Designing a nanobody against a bacterial transcriptional regulator

The surface covered by this binder is mostly helical, with contributions from loops and the target's N-terminal tail. It mixes charged side chains with prolines and other hydrophobic residues. The target is a bacterial transcriptional regulator, possibly one domain of it, and the binder is a 121-residue nanobody. All structures and binding effects here are computed estimates that await experimental confirmation.

Target sequence: MNGPTPRNTAAPASREDWHPADIVAALRKAGWSLRRLSVHNNQYPNSFAKALARPWPKAERLIAEAIGIPPEEIWPTRHAKRLERIARRDQRAAEGRASRPRRRSANPSPTA

Starting nanobody: QVQLVESGGGLVQAGGSLRLSCAASGYGVIIDFAGWFRQAPGKEREGVAAMSPGGTLTLYADSVKGRFTISRDKGKNTVYLQMDSLKPEDTATYYCAADILSASSDASFHWGQGTQVTVSS

A model of the two together, with the target as the first chain:
Amino acid sequence: MNGPTPRNTAAPASREDWHPADIVAALRKAGWSLRRLSVHNNQYPNSFAKALARPWPKAERLIAEAIGIPPEEIWPTRHAKRLERIARRDQRAAEGRASRPRRRSANPSPTA
Amino acid sequence: QVQLVESGGGLVQAGGSLRLSCAASGYGVIIDFAGWFRQAPGKEREGVAAMSPGGTLTLYADSVKGRFTISRDKGKNTVYLQMDSLKPEDTATYYCAADILSASSDASFHWGQGTQVTVSS
């Protein structure tokens, strides 16, 4: 991990997100499966498998807790992008949006 | 009914330090991604610092790098901004903003009310 440029830039956490197989293996080593972790948290069996494919902050936190490392170590790219969106959020809200966007994967930002 | 409440602003001489706090109110809430923003009179609001849920990814504006540090508490319901070596140009209203997680819902984004920081020369 290298020193970043300073302006609202992520630290060099441009490493790839863990492969889903590696996440599953780490969970199993910690005594969990996605099925058991999902049911343990009042979800349909294996629901947390969706977090392997797409952003789901709550499931990411719970998977990471079960493994015992921060979620940004499992999903460095996913979390760096989310961090950058947070860092820029105010300028978009000042331009005419007062809503609290939870549309991180949907149509959240004005691309024009 | 989640609220973010900033505190710790005030008047300080150039070269001084302040520590801002941002606390999430509400039962069972966790601050996930968080950031600090500021707006000086006549200027656009700008991002100052941001931090990931685990505290291991951070971003800083060029103008504050090496002087400001974002951090969070163990309970994950408070985020801080340590501001050292303050300059008159740091004078602004400082806001926190964050994704908040609760037991019953996914993340929702909230703004604090702002706290004034004034740095005299």

Numbering runs sequentially along each chain and follows no antibody scheme. Every swap is in the nanobody, and each variant is built on and compared with the running best, initially the starting design.

1. G54Y replaces a CDR2 glycine, whose contacts are unknown because the starting design cannot be placed reliably on the target. The predicted binding call is an improvement, and the swap is carried forward. Tyr54 lies against the target's Pro70, Pro71 and Glu72, with a backbone hydrogen bond to Glu72. Aromatic rings pack well against prolines, which probably gives the loop an anchor.

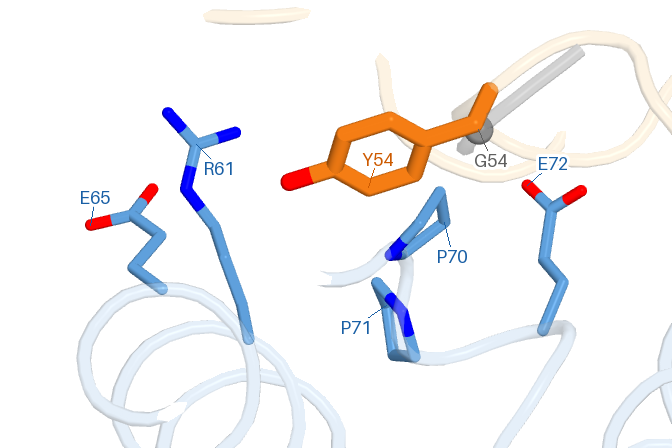
G54Y near the target's Pro70, Pro71 and Glu72, with the old side chain gray, the new one orange and target residues blue. Here and below, any dashes link polar atoms that lie close in one sampled model; some don't hold up in repeat predictions, and the text doesn't count them.

2. F33G+Y54R changes that tyrosine along with Phe33 in CDR1, which rests on the target's His79, Arg82, Leu83 and Ile86. This variant is predicted to bind far less strongly than the running best, and it is dropped. No dependable pose emerges. Removing rings from two separate patches is the likely cause, though the cost cannot be divided between the swaps.

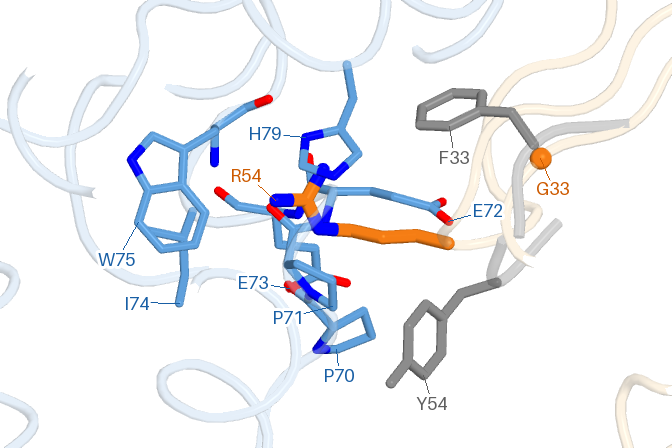
F33G+Y54R laid onto the earlier design's pose, near the target's Pro70, Pro71, Glu72 and His79.

3. G55N adds a side chain to a CDR2 glycine that only grazes the target's Glu72. Against the running best it is computed to be worse, so glycine stays. The pose shifts, and Asn55 likewise just brushes Glu72. The contacts do not explain the loss, but the loop may rely on glycine's backbone freedom.

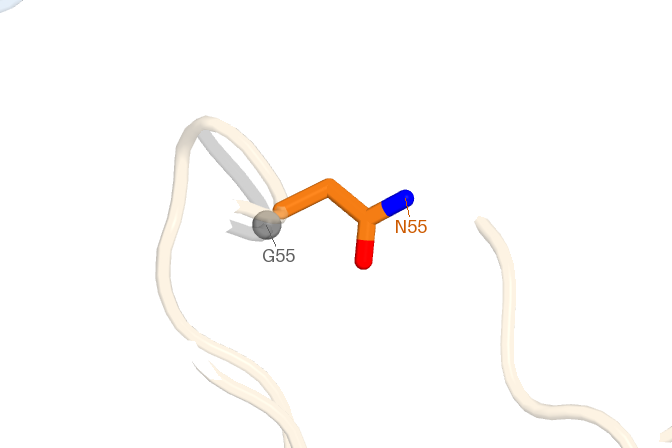
Close-up of G55N, with no target residue near enough to be drawn.

4. Y54S removes the ring that covers the target's Pro70, Pro71 and Glu72. The swap is expected to impair binding and is discarded. The model no longer settles on a pose. Since serine, like tyrosine, offers a hydroxyl and an ordinary backbone, this single swap suggests that the large ring is what matters.

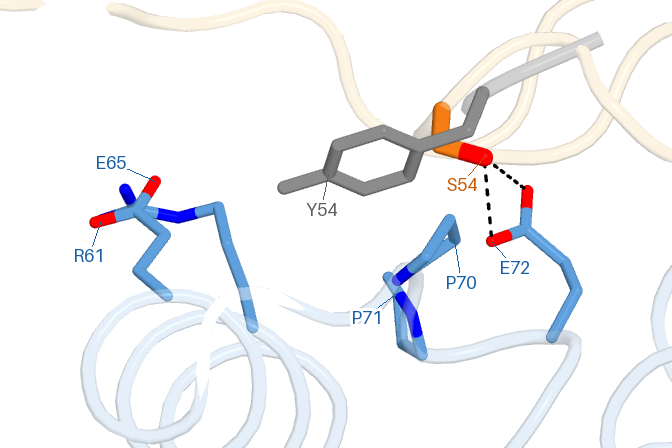
Y54S beside the target's Pro70, Pro71 and Glu72.

5. G35A+S52N alters Gly35 in CDR1, which skims the target's Ile86, and Ser52 in CDR2, which packs against and hydrogen-bonds to the target's Glu72. Here the call is that predicted binding falls sharply, and neither swap is kept. The variant has no trustworthy placement. Asparagine may be too long to reproduce serine's bond, or alanine may crowd its neighbours.

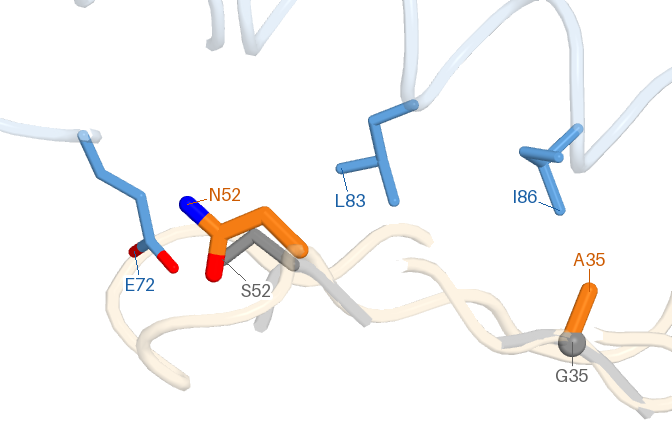
G35A+S52N laid onto the earlier design's pose, with the target's Glu72, Leu83 and Ile86.

6. F33E+Y54K puts charges in place of Phe33, on the target's Leu83 and Ile86 patch, and Tyr54, on its proline pair. Modelled binding is greatly weakened, and the running best stands. Again the pose is unresolved. Pairing glutamate with the target's Arg82 and lysine with its Glu72 looks attractive on paper, but these charges apparently cannot replace the lost nonpolar packing.

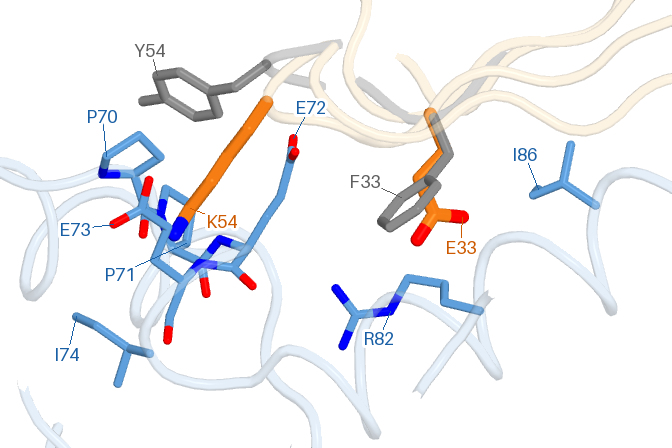
F33E+Y54K laid onto the earlier design's pose, near the target's Pro70, Glu72, Arg82 and Ile86.

7. L59F+S104Q changes Leu59 in CDR2, which contacts the target's Leu83 and Glu84, and Ser104 in CDR3, which hardly reaches its Lys58. The variant is predicted to bind about as strongly as the running best and is not adopted. Phe59 keeps Leu83 and trades Glu84 for Ala87, while Gln104 remains marginal. The binder's Phe37 also meets the target's Ile86. One hydrophobic arrangement seems to replace another of similar value.

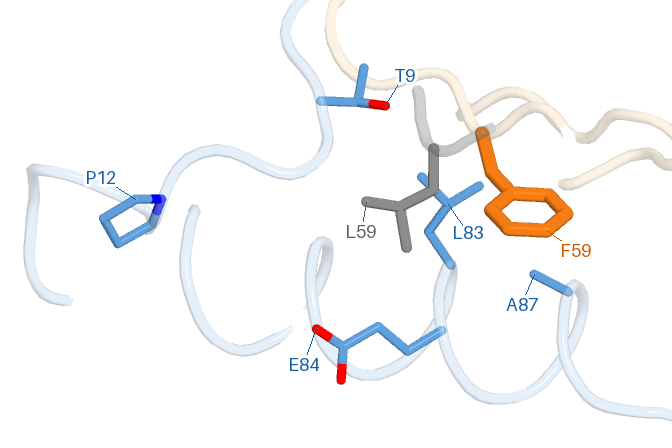
L59F near the target's Leu83, Glu84 and Ala87.

8. T56L+D106E replaces Thr56 in CDR2, hydrogen-bonded to the target's Glu72 through both side chain and backbone, and Asp106 in CDR3, in slight contact with its Lys58. The pair is computed to be better and enters the running best. In a shifted pose, Leu56 retains the backbone bond and packs on Pro70 and Glu72, while Glu106 has no stable partner. The binder's Ile30 leaves the target's Arg61, and its Ala103 loses a backbone bond to Lys58. Extra nonpolar cover over Pro70 is a plausible explanation, although neither swap is tested alone.

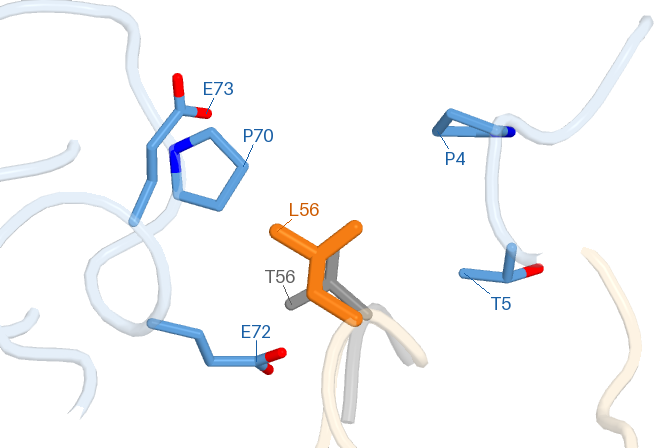
T56L beside the target's Pro70, Glu72 and Glu73.

9. D32S+P53I changes two lightly engaged residues: Asp32 in CDR1, near the target's Arg61, and Pro53 in CDR2, near its Glu72. The prediction is that this severely impairs binding, so both are left as they were. No reliable pose is found. Such faint contacts do not account for so large an effect. Proline may hold CDR2 in shape, or aspartate may supply a useful attraction to Arg61.

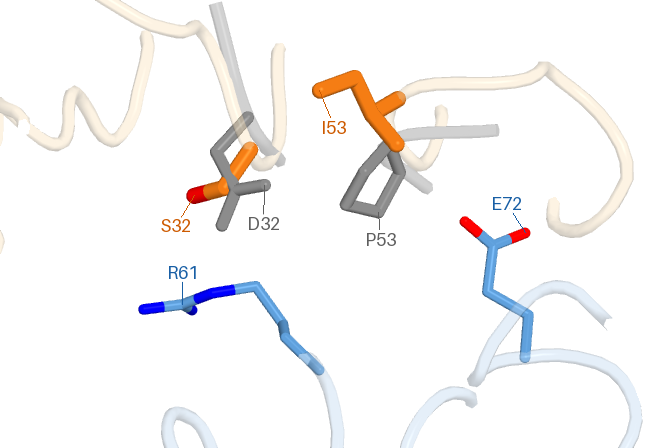
D32S+P53I laid onto the earlier design's pose, with the target's Arg61 and Glu72.

10. F33V+A103R shrinks Phe33, still on the target's His79, Arg82, Leu83 and Ile86, and lengthens Ala103 in CDR3, which now has no lasting contact. Predicted binding is up, and both swaps are carried forward. The pose adjusts, with Val33 holding Arg82, Leu83 and Ile86 while the binder's Pro53 takes over His79. Arg103 makes a backbone hydrogen bond to Lys58, the binder's Gly55 makes one to Glu72, and its Glu106 hydrogen-bonds to the target's Trp56. A smaller hydrophobic residue may let the loops seat more closely, but the gain belongs to the pair.

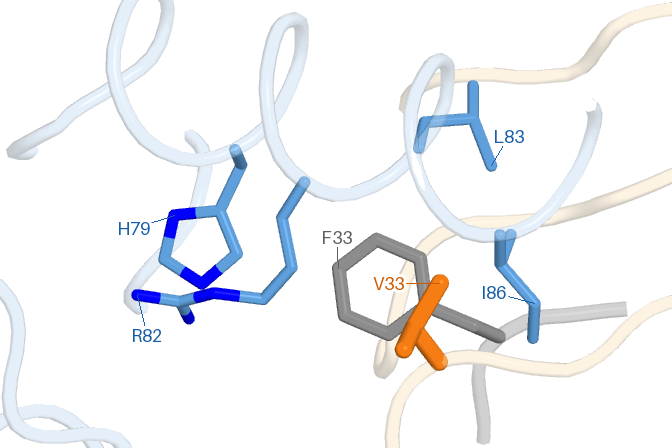
F33V against the target's His79, Arg82, Leu83 and Ile86.

11. S102Y+S104A replaces two CDR3 serines that only brush the target's Lys58. The computed call is weakened binding, and the serines stay. Tyr102 finds no steady partner. Ala104 forms a backbone hydrogen bond to the target's Trp56 and the binder's Leu101 reaches Lys58, but Glu106 loses its hold on both. That exchange probably costs more than it returns.

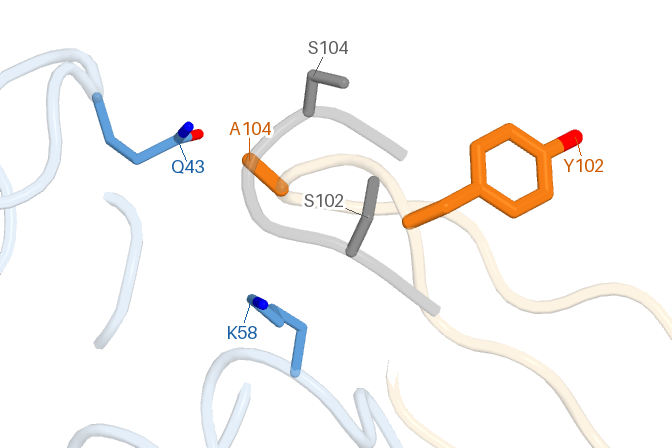
S102Y+S104A near the target's Gln43 and Lys58, with the old binder laid onto the new pose.

12. I30V+P53W shortens Ile30 in CDR1, now back against the target's Arg61, and enlarges Pro53, which rests on its His79. This variant is expected to bind much less strongly than the running best and is set aside. The pose moves: Val30 scarcely reaches Arg61, Trp53 gives up His79 for a backbone bond to Glu72, and Glu106 comes away from Trp56 and Lys58. New contacts, including a salt bridge from the binder's Asp32 to the target's Arg82, seem not to compensate. Both variants that replace Pro53 fare poorly, hinting at a structural role, though each includes another swap.

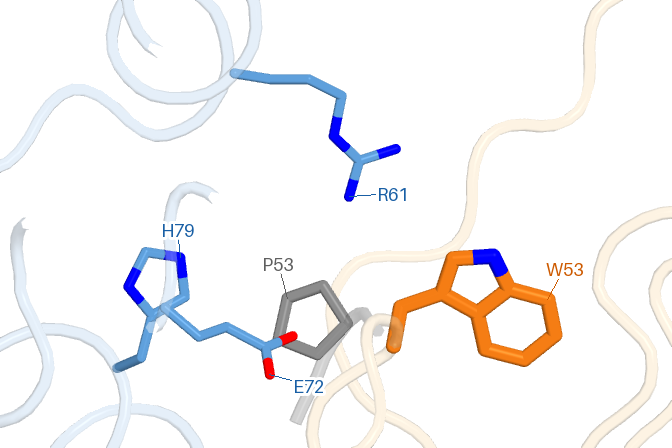
P53W among the target's Arg61, Glu72 and His79.

13. G55A+L56K changes two CDR2 residues with backbone bonds to the target's Glu72, of which Leu56 also packs on Pro70 and Glu72. The modelled comparison comes out worse, leaving the running best in place. Both bonds survive a shift in pose, and Lys56 gains a salt bridge with the target's Glu73 but leaves Pro70. An exposed salt bridge may be worth less than that packing, or a side chain at position 55 may again disturb the loop.

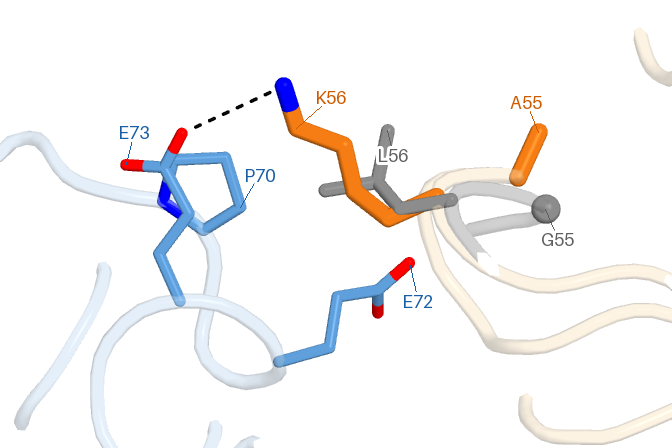
G55A+L56K beside the target's Pro70, Glu72 and Glu73.

14. S52P replaces the serine that packs against and hydrogen-bonds to the target's Glu72. It is predicted to impair binding heavily and is rejected. Pro52 makes no consistent contact, and as the pose changes the binder's Ala50, Leu56 and Leu57 lose the target's Leu83, Pro70 and His79, respectively. Proline cannot donate a hydrogen bond and constrains the backbone, so it probably disrupts CDR2 broadly. Together with the asparagine variant, this suggests that serine's small size and hydroxyl both suit the site.

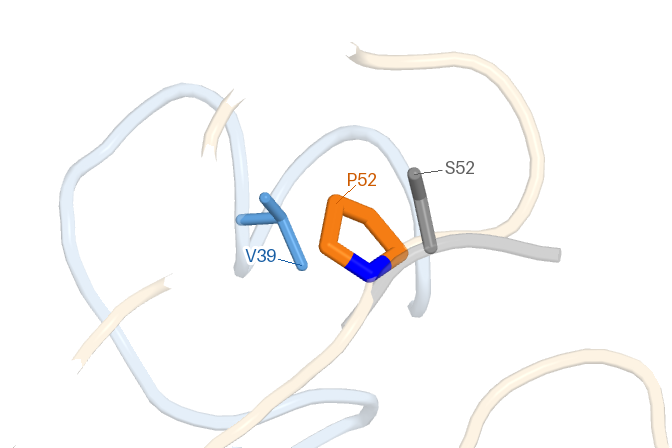
S52P with the target's Val39, the old binder laid onto the new pose.

15. L59F now appears alone, at a leucine that touches the target's Arg7, Asn8, Leu83 and Glu84. Predicted binding is essentially flat, and leucine is retained. With a shift in pose, Phe59 sits on Leu83 and Ala87, as in variant 7. Either side chain covers Leu83, which may be the main requirement here.

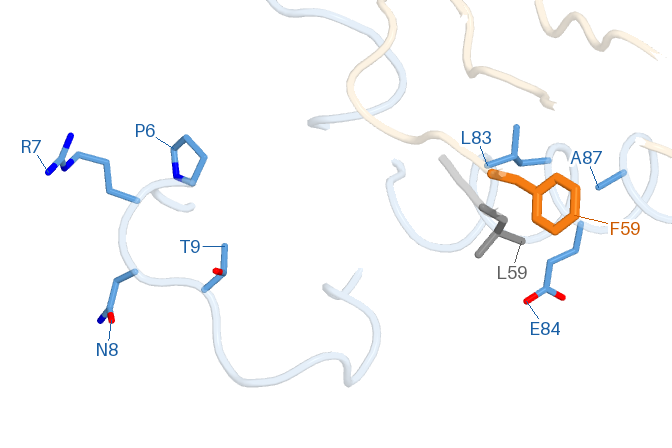
L59F near the target's Arg7, Asn8, Leu83, Glu84 and Ala87.

16. E106R reverses the charge of a CDR3 residue that hydrogen-bonds to the target's Trp56 and packs on Trp56 and Lys58. The computed call is weaker binding, so glutamate stays. Arg106 has no stable contact, and the binder's Ala107 leaves the target's Pro57, although Pro53 gains packing on Glu72 and Ser102 a backbone bond to Lys58. Arginine probably cannot accept the hydrogen bond as glutamate does, and Lys58 may repel it.

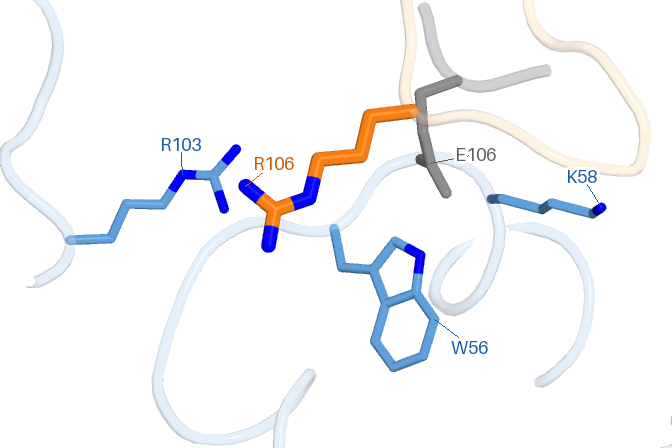
E106R near the target's Trp56 and Lys58, with position 103 also in view.

The best design overall is variant 10, which carries F33V+G54Y+T56L+A103R+D106E. It is predicted to bind far better than the starting nanobody, with a confidently modelled interface.

Final nanobody: QVQLVESGGGLVQAGGSLRLSCAASGYGVIIDVAGWFRQAPGKEREGVAAMSPYGLLTLYADSVKGRFTISRDKGKNTVYLQMDSLKPEDTATYYCAADILSRSSEASFHWGQGTQVTVSS

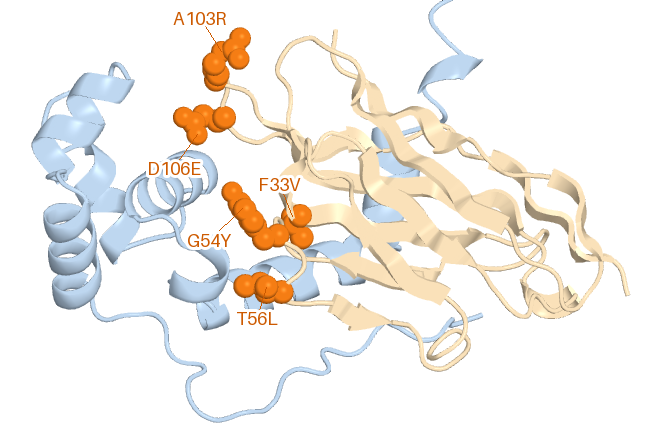
The final complex, with the target pale blue, the binder pale orange and side chains that differ from the start shown as orange spheres.

The predictions favor, above all, a CDR2 fitted to the target's Pro70, Pro71 and Glu72. Single swaps support a small hydrogen-bond donor at binder position 52, an aromatic ring at 54 and glycine at 55. Paired swaps point, less firmly, to proline at 53 and a hydrophobic residue such as leucine at 56.

Along the target's helix from His79 to Asp90, the models favor nonpolar side chains. Valine suffices at binder position 33, leucine and phenylalanine serve equally at 59, and the binder's Phe37, Ala50, Leu57 and Phe109 add packing whose value is untested. At the target's Trp56 and Lys58, glutamate is preferred to arginine at binder position 106. Arg103 also contacts this patch, but alanine once made the same kind of backbone bond, so arginine may not be essential. The modelled interface further includes salt bridges from the binder's Asp32 and Asp62 to the target's Arg61 and Arg7, respectively.

The changes to avoid, by these predictions, are those that remove hydrophobic packing or trade it for charge, reshape the CDR2 backbone, or pull Glu106 away from the target's Trp56.